Q: How can a binder grip a site where greasy side chains lie right beside charged and polar ones? The target is the ubiquitin-like protein ATG12 from Neocallimastigaceae.

Target sequence: MSEKIIVRFRAVGDAPLLKSPVFKVDGNKEFSTLINGLKIKLKQCSNLHFYINNSFSPSPDEIINNLYKCFGSGGELQVNYANMPAYG

Starting minibinder: GSSSLDAARERRVREYIAIGRTLARAFDQAEGNLRAMEQLARRYDRNYRKLRRALNPRLRRKYRKDYRRYRRIGREIKRKVARARRRAAAQ

Predicted complex (target, then binder):
Amino acid sequence: MSEKIIVRFRAVGDAPLLKSPVFKVDGNKEFSTLINGLKIKLKQCSNLHFYINNSFSPSPDEIINNLYKCFGSGGELQVNYANMPAYG
Amino acid sequence: GSSSLDAARERRVREYIAIGRTLARAFDQAEGNLRAMEQLARRYDRNYRKLRRALNPRLRRKYRKDYRRYRRIGREIKRKVARARRRAAAQ
Repeated sequence: MSEKIIVRFRAVGDAPLLKSPVFKVDGNKEFSTLINGLKIKLKQCSNLHFYINNSFSPSPDEIINNLYKCFGSGGELQVNYANMPAYG
Repeated sequence: GSSSLDAARERRVREYIAIGRTLARAFDQAEGNLRAMEQLARRYDRNYRKLRRALNPRLRRKYRKDYRRYRRIGREIKRKVARARRRAAAQ
């Protein structure tokens, strides 16, 4: 059964802001599906880096629901995005 | 009769195995950041305890390979944290 996951994107540094940074997504989909949708809304297909917490950049094939179970808090999964590599 | 409860338990076992893989990948990316490594190591161990509690004798046999791999990676994580702590203390 498909689960919907609430994902909140957070712009870091000078990355472009989203008008609507909260997405309800199918948890059975891969991270790449989420990221591609975001890139379309930002109209920026390159030079974005996505990470969770301070350090983890998920591979494109990570399952969204699994990321939520690993790193979700308060009913949401927060995904940071930045221009250029995320700071360590 | 018991298939619903067994299926739910088995789903939890598969879930905890998958969570462990993702945490291990995150740990590998955290190299050089001792605080992140320690946080991920604690989460990996906490998830290990959940996996152990969900395993009954049948599921332990069925998922023996995954369970052994989980434990092996856990030992690797502990060793890497210990090394990182030594490097930080030497600075």

A: It has to cover the nonpolar surface while giving nearby polar groups suitable partners. On the target, Phe56, Cys70 and Phe71 offer packing, Glu62 and Lys69 carry opposite charges, and Ser55, Ser57 and Asn66 can form hydrogen bonds. The binder meets them mainly with its first helix, plus Arg43 from its second. All structures and outcomes here are computed, not measured, with each effect coming from a comparison of predicted interfaces.

Q: The starting design is the current lead. What does I19K + A30V, in the binder's first helix, do?

A: This mutant scores below the lead. Like Ile19, Lys19 lies against the target's Lys69 and Cys70, and it adds a hydrogen bond to the Lys69 backbone. Val30 loses alanine's faint contact with the target's Ser55, while the binder's Leu40 reaches Phe71. Placing lysine beside lysine may be costly, but either mutation could be responsible.

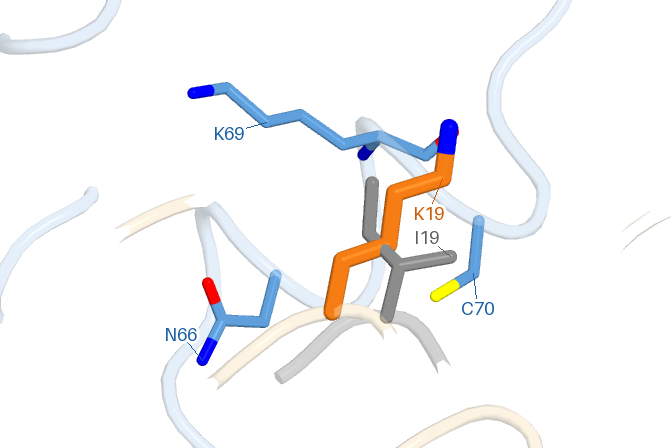
I19K is shown near the target's Asn66, Lys69 and Cys70, with the old side chain gray, the new one orange and target residues blue. The close-ups each come from a single predicted structure, whose polar contacts are dashed; the discussion ignores those that don't recur across predictions.

Q: What about T22W + A26I, a helical turn apart?

A: It ranks far lower, and the model cannot place the binder reliably. In the lead, Thr22 nestles among the target's Phe56, Glu62, Cys70 and Phe71 and hydrogen-bonds to Glu62 and Asn66, while Ala26 rests on Phe56. Enlarging both plausibly overfills a close-fitting region.

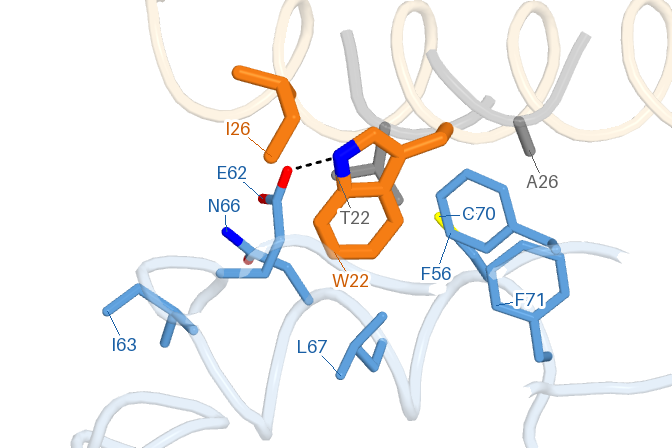
T22W + A26I is shown with target residues including Phe56, Glu62, Cys70 and Phe71.

Q: And T22I on its own?

A: Predicted binding is essentially unchanged, so the lead stays. Isoleucine branches like threonine but has no hydroxyl, so it gives up the hydrogen bonds and extends its packing to the target's Asn66 and Leu67. The binder's Ile19 also reaches Asn66, while Leu23 leaves Phe71. The gains and losses appear to cancel.

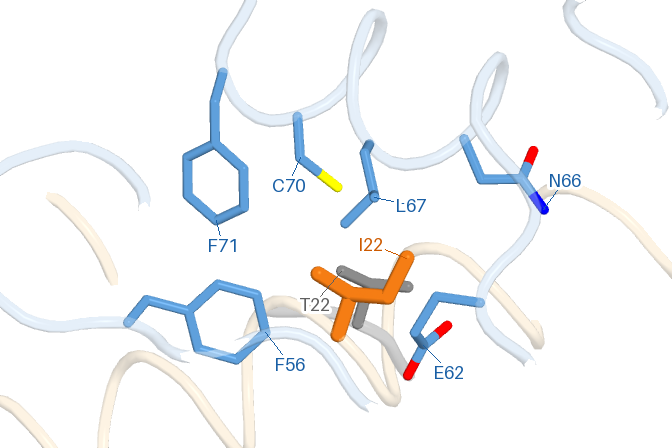
T22I is shown among the target's Phe56, Glu62, Asn66, Leu67, Cys70 and Phe71.

Q: How does R25E + A26L fare?

A: It is far inferior by the score. The binder's Arg25 forms a salt bridge with the target's Glu62, and Glu25 puts a like charge there instead. Leu26 spreads from Phe56 onto Pro58, Glu62 and Phe71, and new contacts form at Ser55, but the binder's Thr22 and Gln29 slip off Phe56. Repulsion and crowding could both contribute.

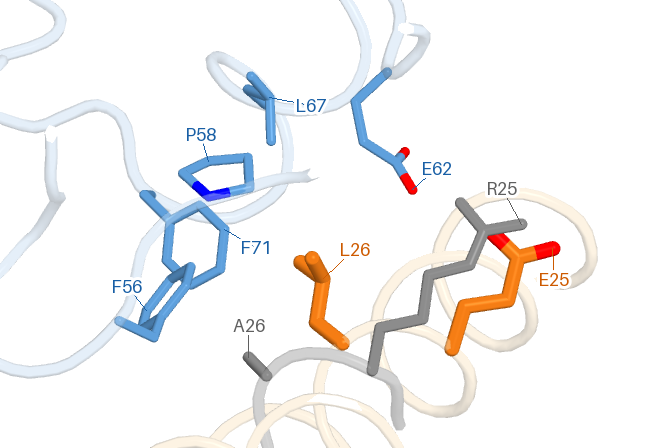
R25E + A26L is shown with the target's Phe56, Pro58, Glu62, Leu67 and Phe71.

Q: What happens with L23F + Q29L?

A: Predicted binding is greatly reduced, and no dependable complex emerges. The lead's Leu23 sits on the target's Cys70 and Phe71, and its Gln29 lies along Phe56 and Ser57, hydrogen-bonding to the Ser57 backbone. Leucine cannot make that side-chain bond, and a ring at 23 may be too bulky, though the two effects are not separated.

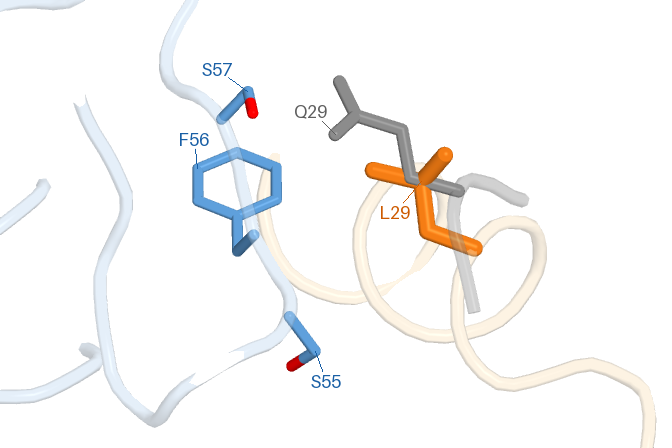
Q29L is shown beside the target's Ser55, Phe56 and Ser57.

Q: What of Q91R, at the binder's C-terminus?

A: It scores about level with the lead and is not kept. Neither glutamine nor arginine at this loop position makes lasting contact with the target, so the added charge has no evident partner.

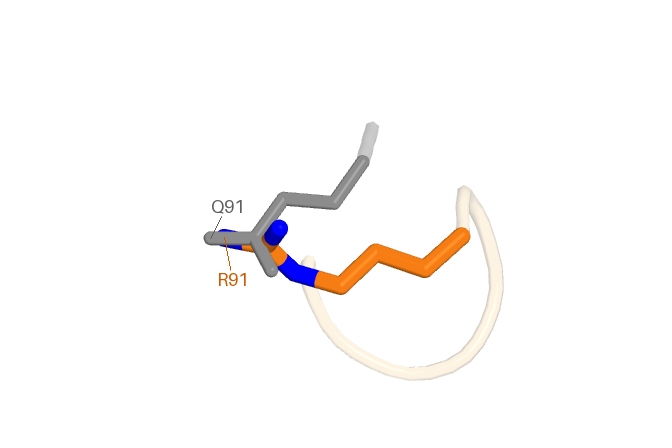
Q91R is shown with no target residue near enough to draw.

Q: Back in the first helix, what does Q29F do?

A: It ranks lower. Phe29 lies against the target's Ser55 and Phe56 and bonds to Ser55 through its own backbone, but glutamine's hydrogen bond to the Ser57 backbone is gone. The binder's Thr22 also loses its bond to Asn66, although Ile19 and Arg25 gain contacts. This target loop seems to favor a polar partner over an aromatic one.

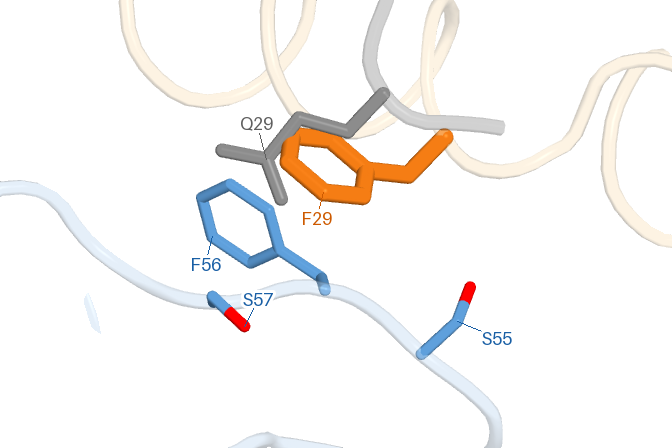
Q29F is shown with the target's Ser55, Phe56 and Ser57.

Q: And L23M + R43L, one mutation in each of the first two helices?

A: The mutant is inferior by the score. Met23 keeps leucine's contact with the target's Cys70 but not with Phe71. Arg43 donates a hydrogen bond to the Cys70 backbone, whereas Leu43 only grazes that residue. The binder's Thr22 also loses its bond to Asn66, and Glu15 its packing against Lys69. Any of these losses may matter.

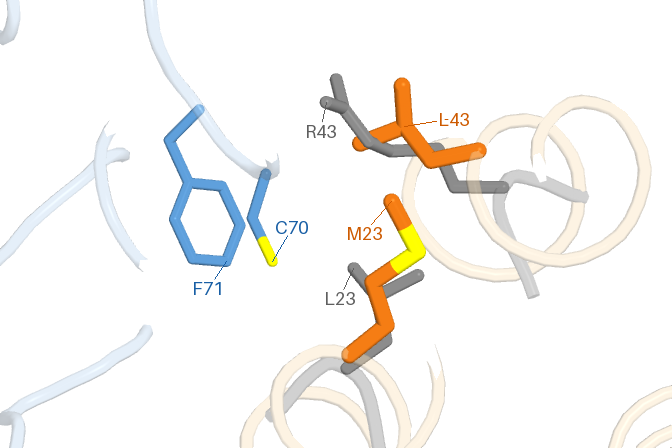
L23M + R43L is shown next to the target's Cys70 and Phe71.

Q: How about T22Y + R35N?

A: It scores far below the lead, with no trustworthy binding arrangement. The binder's Arg35, in the second helix, has no stable target contact to lose. Suspicion therefore falls on Tyr22, whose ring must fit where threonine sits between the target's Phe56 and Phe71, though that remains an inference.

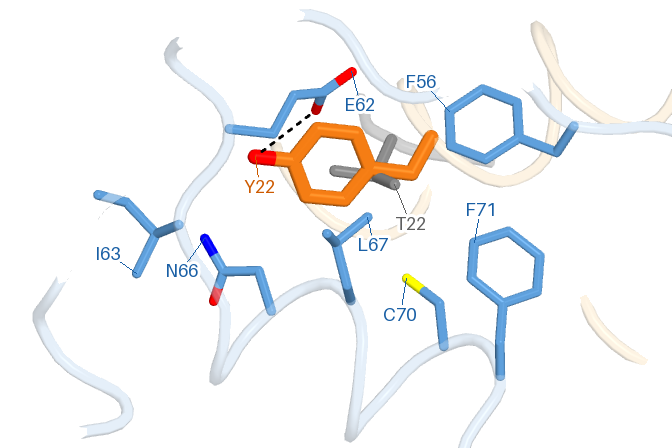
T22Y is shown among target residues including Phe56, Glu62, Asn66 and Phe71.

Q: What comes of E15F + L23F?

A: Predicted binding is sharply reduced, and the binder's placement is uncertain. Phe15 removes the salt bridge from the binder's Glu15 to the target's Lys69, while Phe23 replaces the leucine on Cys70 and Phe71. Both mutants containing L23F fare badly, which hints at limited room there, but each carries another mutation.

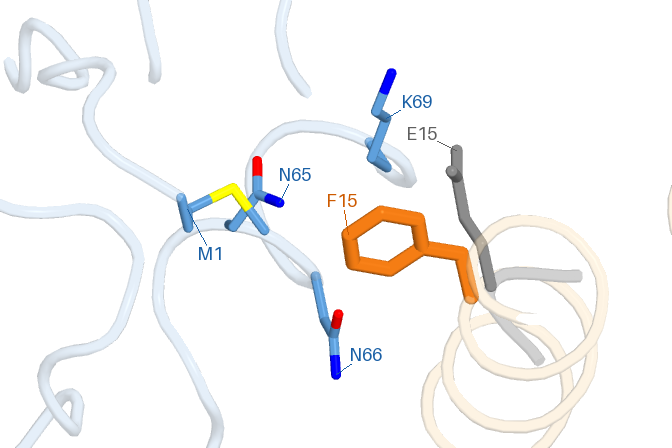
E15F is shown near the target's Met1, Asn65, Asn66 and Lys69.

Q: What does A30V do alone?

A: It ranks below the lead. Alanine and valine both just brush the target's Ser55, so the contacts do not explain the drop. Valine's lower helix propensity is one possibility. The result also means Lys19 need not be the cause of the loss in I19K + A30V.

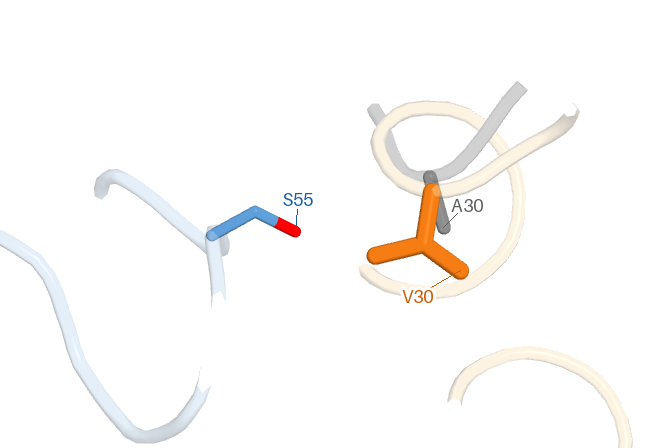
A30V is shown beside the target's Ser55.

Q: And E15K + Q29K?

A: This mutant is far inferior by the score, and its position on the target is unresolved. Lys15 would face the target's Lys69 with a like charge where glutamate makes a salt bridge. Lys29 replaces the neutral amide that bonds to the Ser57 backbone. Either change could unsettle the helix's fit.

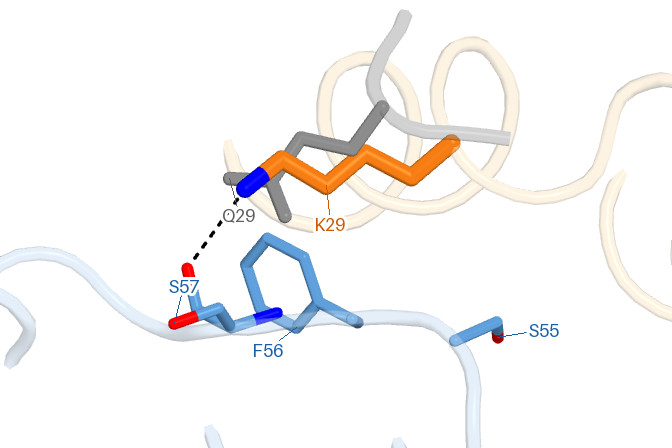
Q29K is shown with the target's Ser55, Phe56 and Ser57.

Q: What is the effect of I19Q?

A: Predicted binding is improved, and this mutant becomes the current lead. Gln19 retains isoleucine's packing on the target's Lys69 and Cys70 and adds a hydrogen bond from its own backbone to Asn66. A neutral polar side chain may suit this partly polar edge. The binder's Glu15 loses its packing and salt bridge with Lys69, so that pairing appears dispensable here.

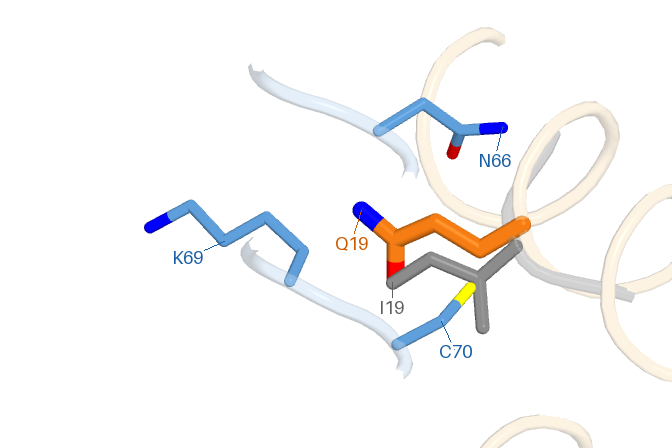
I19Q is shown against the target's Asn66, Lys69 and Cys70.

Q: With Gln19 in place, how does R25F compare?

A: It scores below the new lead. Phe25 leans on the target's Phe56, but arginine's salt bridge to Glu62 disappears. Together with the mutant containing R25E, this suggests that a positive charge is what position 25 needs.

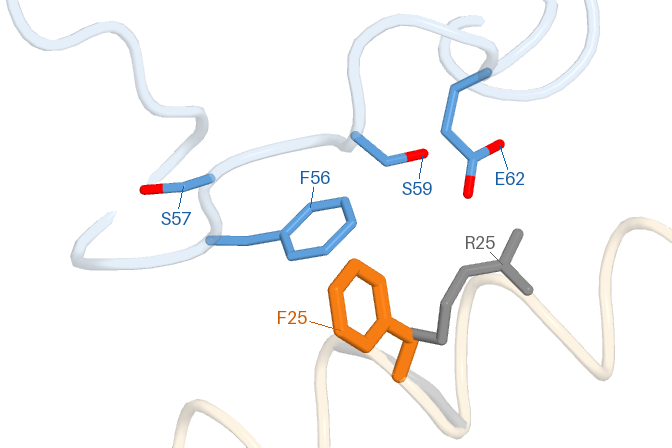
R25F is shown near the target's Phe56, Ser57, Ser59 and Glu62.

Q: And R43H, in the second helix?

A: Predicted binding is reduced. His43 rests against the target's Cys70 without making arginine's hydrogen bond to its backbone. Histidine is shorter and mostly neutral, so it probably serves that carbonyl less well than a long, positively charged donor.

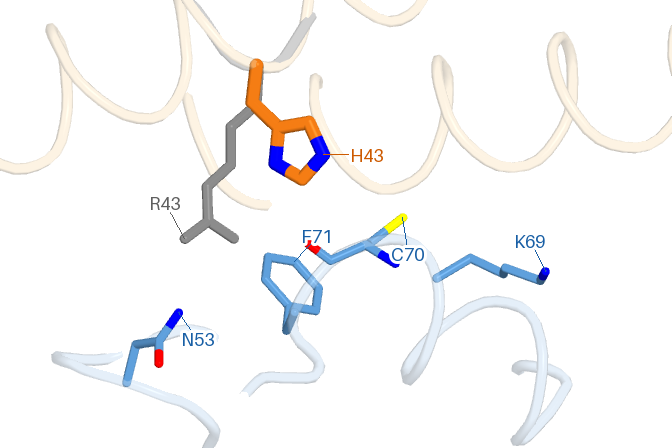
R43H is shown with the target's Asn53, Lys69, Cys70 and Phe71.

Q: What about T22I + R43K?

A: It is superior by the score and becomes the current lead, keeping Gln19. Ile22 again trades threonine's hydrogen bonds for packing that extends to the target's Asn66 and Leu67. Lys43 preserves the bond to the Cys70 backbone. The binder's Gln19 now packs against Asn66 and bonds to it through its side chain instead of its backbone, perhaps replacing threonine as its partner. T22I alone is neutral in the starting design, so the gain could come from Lys43, from Ile22 working with Gln19, or both.

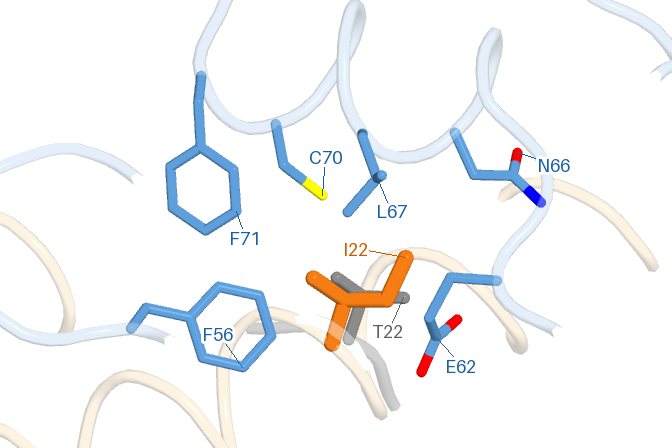
T22I is shown surrounded by the target's Phe56, Glu62, Asn66, Leu67, Cys70 and Phe71.

Q: On that lead, what does A30L + N33Q do?

A: It ranks far lower. Ala30 has no regular target contact in this lead, and Leu30 merely skims the target's Ser55. In the following binder loop, Gln33 loses asparagine's light touch on the target's Asn54. Such small contact changes do not account for the drop, though the loop's shape may be disturbed.

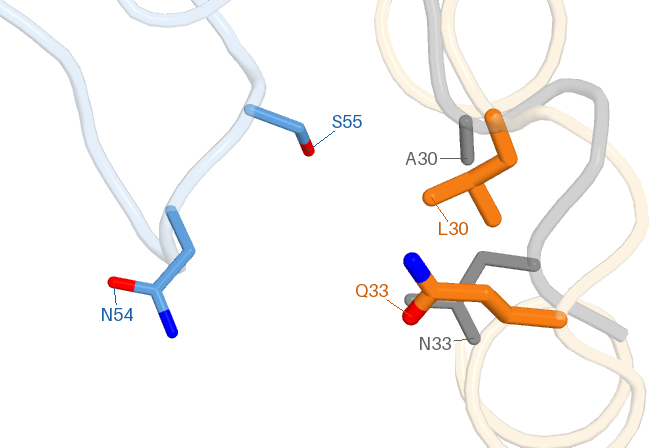
A30L + N33Q is shown near the target's Asn54 and Ser55.

Q: And I22Y + A26I?

A: The mutant scores far below the lead and has no reliably predicted placement. Ile22 already fills the space bounded by the target's Phe56, Leu67, Cys70 and Phe71, and Ala26 lies against both phenylalanines. Crowding is again the likely cause, though the blame cannot be divided between the mutations.

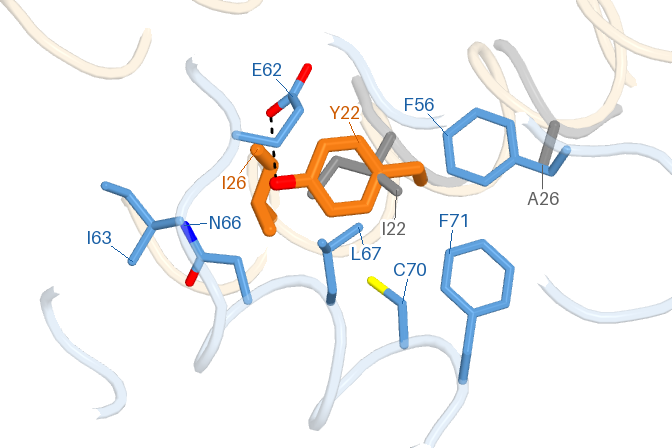
I22Y + A26I is shown with target residues including Phe56, Leu67, Cys70 and Phe71.

Q: Which design is best overall?

A: The one carrying I19Q + T22I + R43K. It ranks far higher than the starting design, and its interface is predicted with confidence.

Final sequence: GSSSLDAARERRVREYIAQGRILARAFDQAEGNLRAMEQLARKYDRNYRKLRRALNPRLRRKYRKDYRRYRRIGREIKRKVARARRRAAAQ

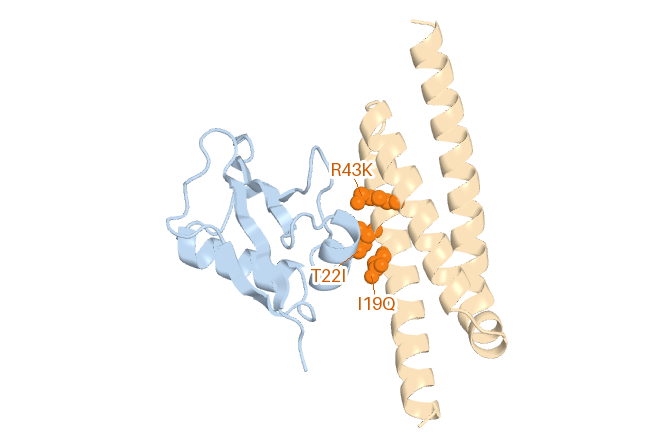
The final complex is shown with the target pale blue, the binder pale orange and the side chains that differ from the start as orange spheres.

Q: So what does this target want from a binder?

A: The predictions favor a compact nonpolar center, with the binder's Ile22, Leu23 and Ala26 covering the target's Phe56, Leu67, Cys70 and Phe71. Around it they favor matched polar partners: glutamine at 19 for Asn66, arginine at 25 for Glu62, glutamine at 29 for the loop backbone at Ser57, and lysine or arginine at 43 for the Cys70 backbone.

They disfavor aromatic rings at 22 and 23 and larger residues at 26, although that evidence comes entirely from paired mutations. They also argue against enlarging Ala30, placing like charges opposite the target's Glu62 or Lys69, and exchanging the polar contacts at 25, 29 or 43 for packing alone.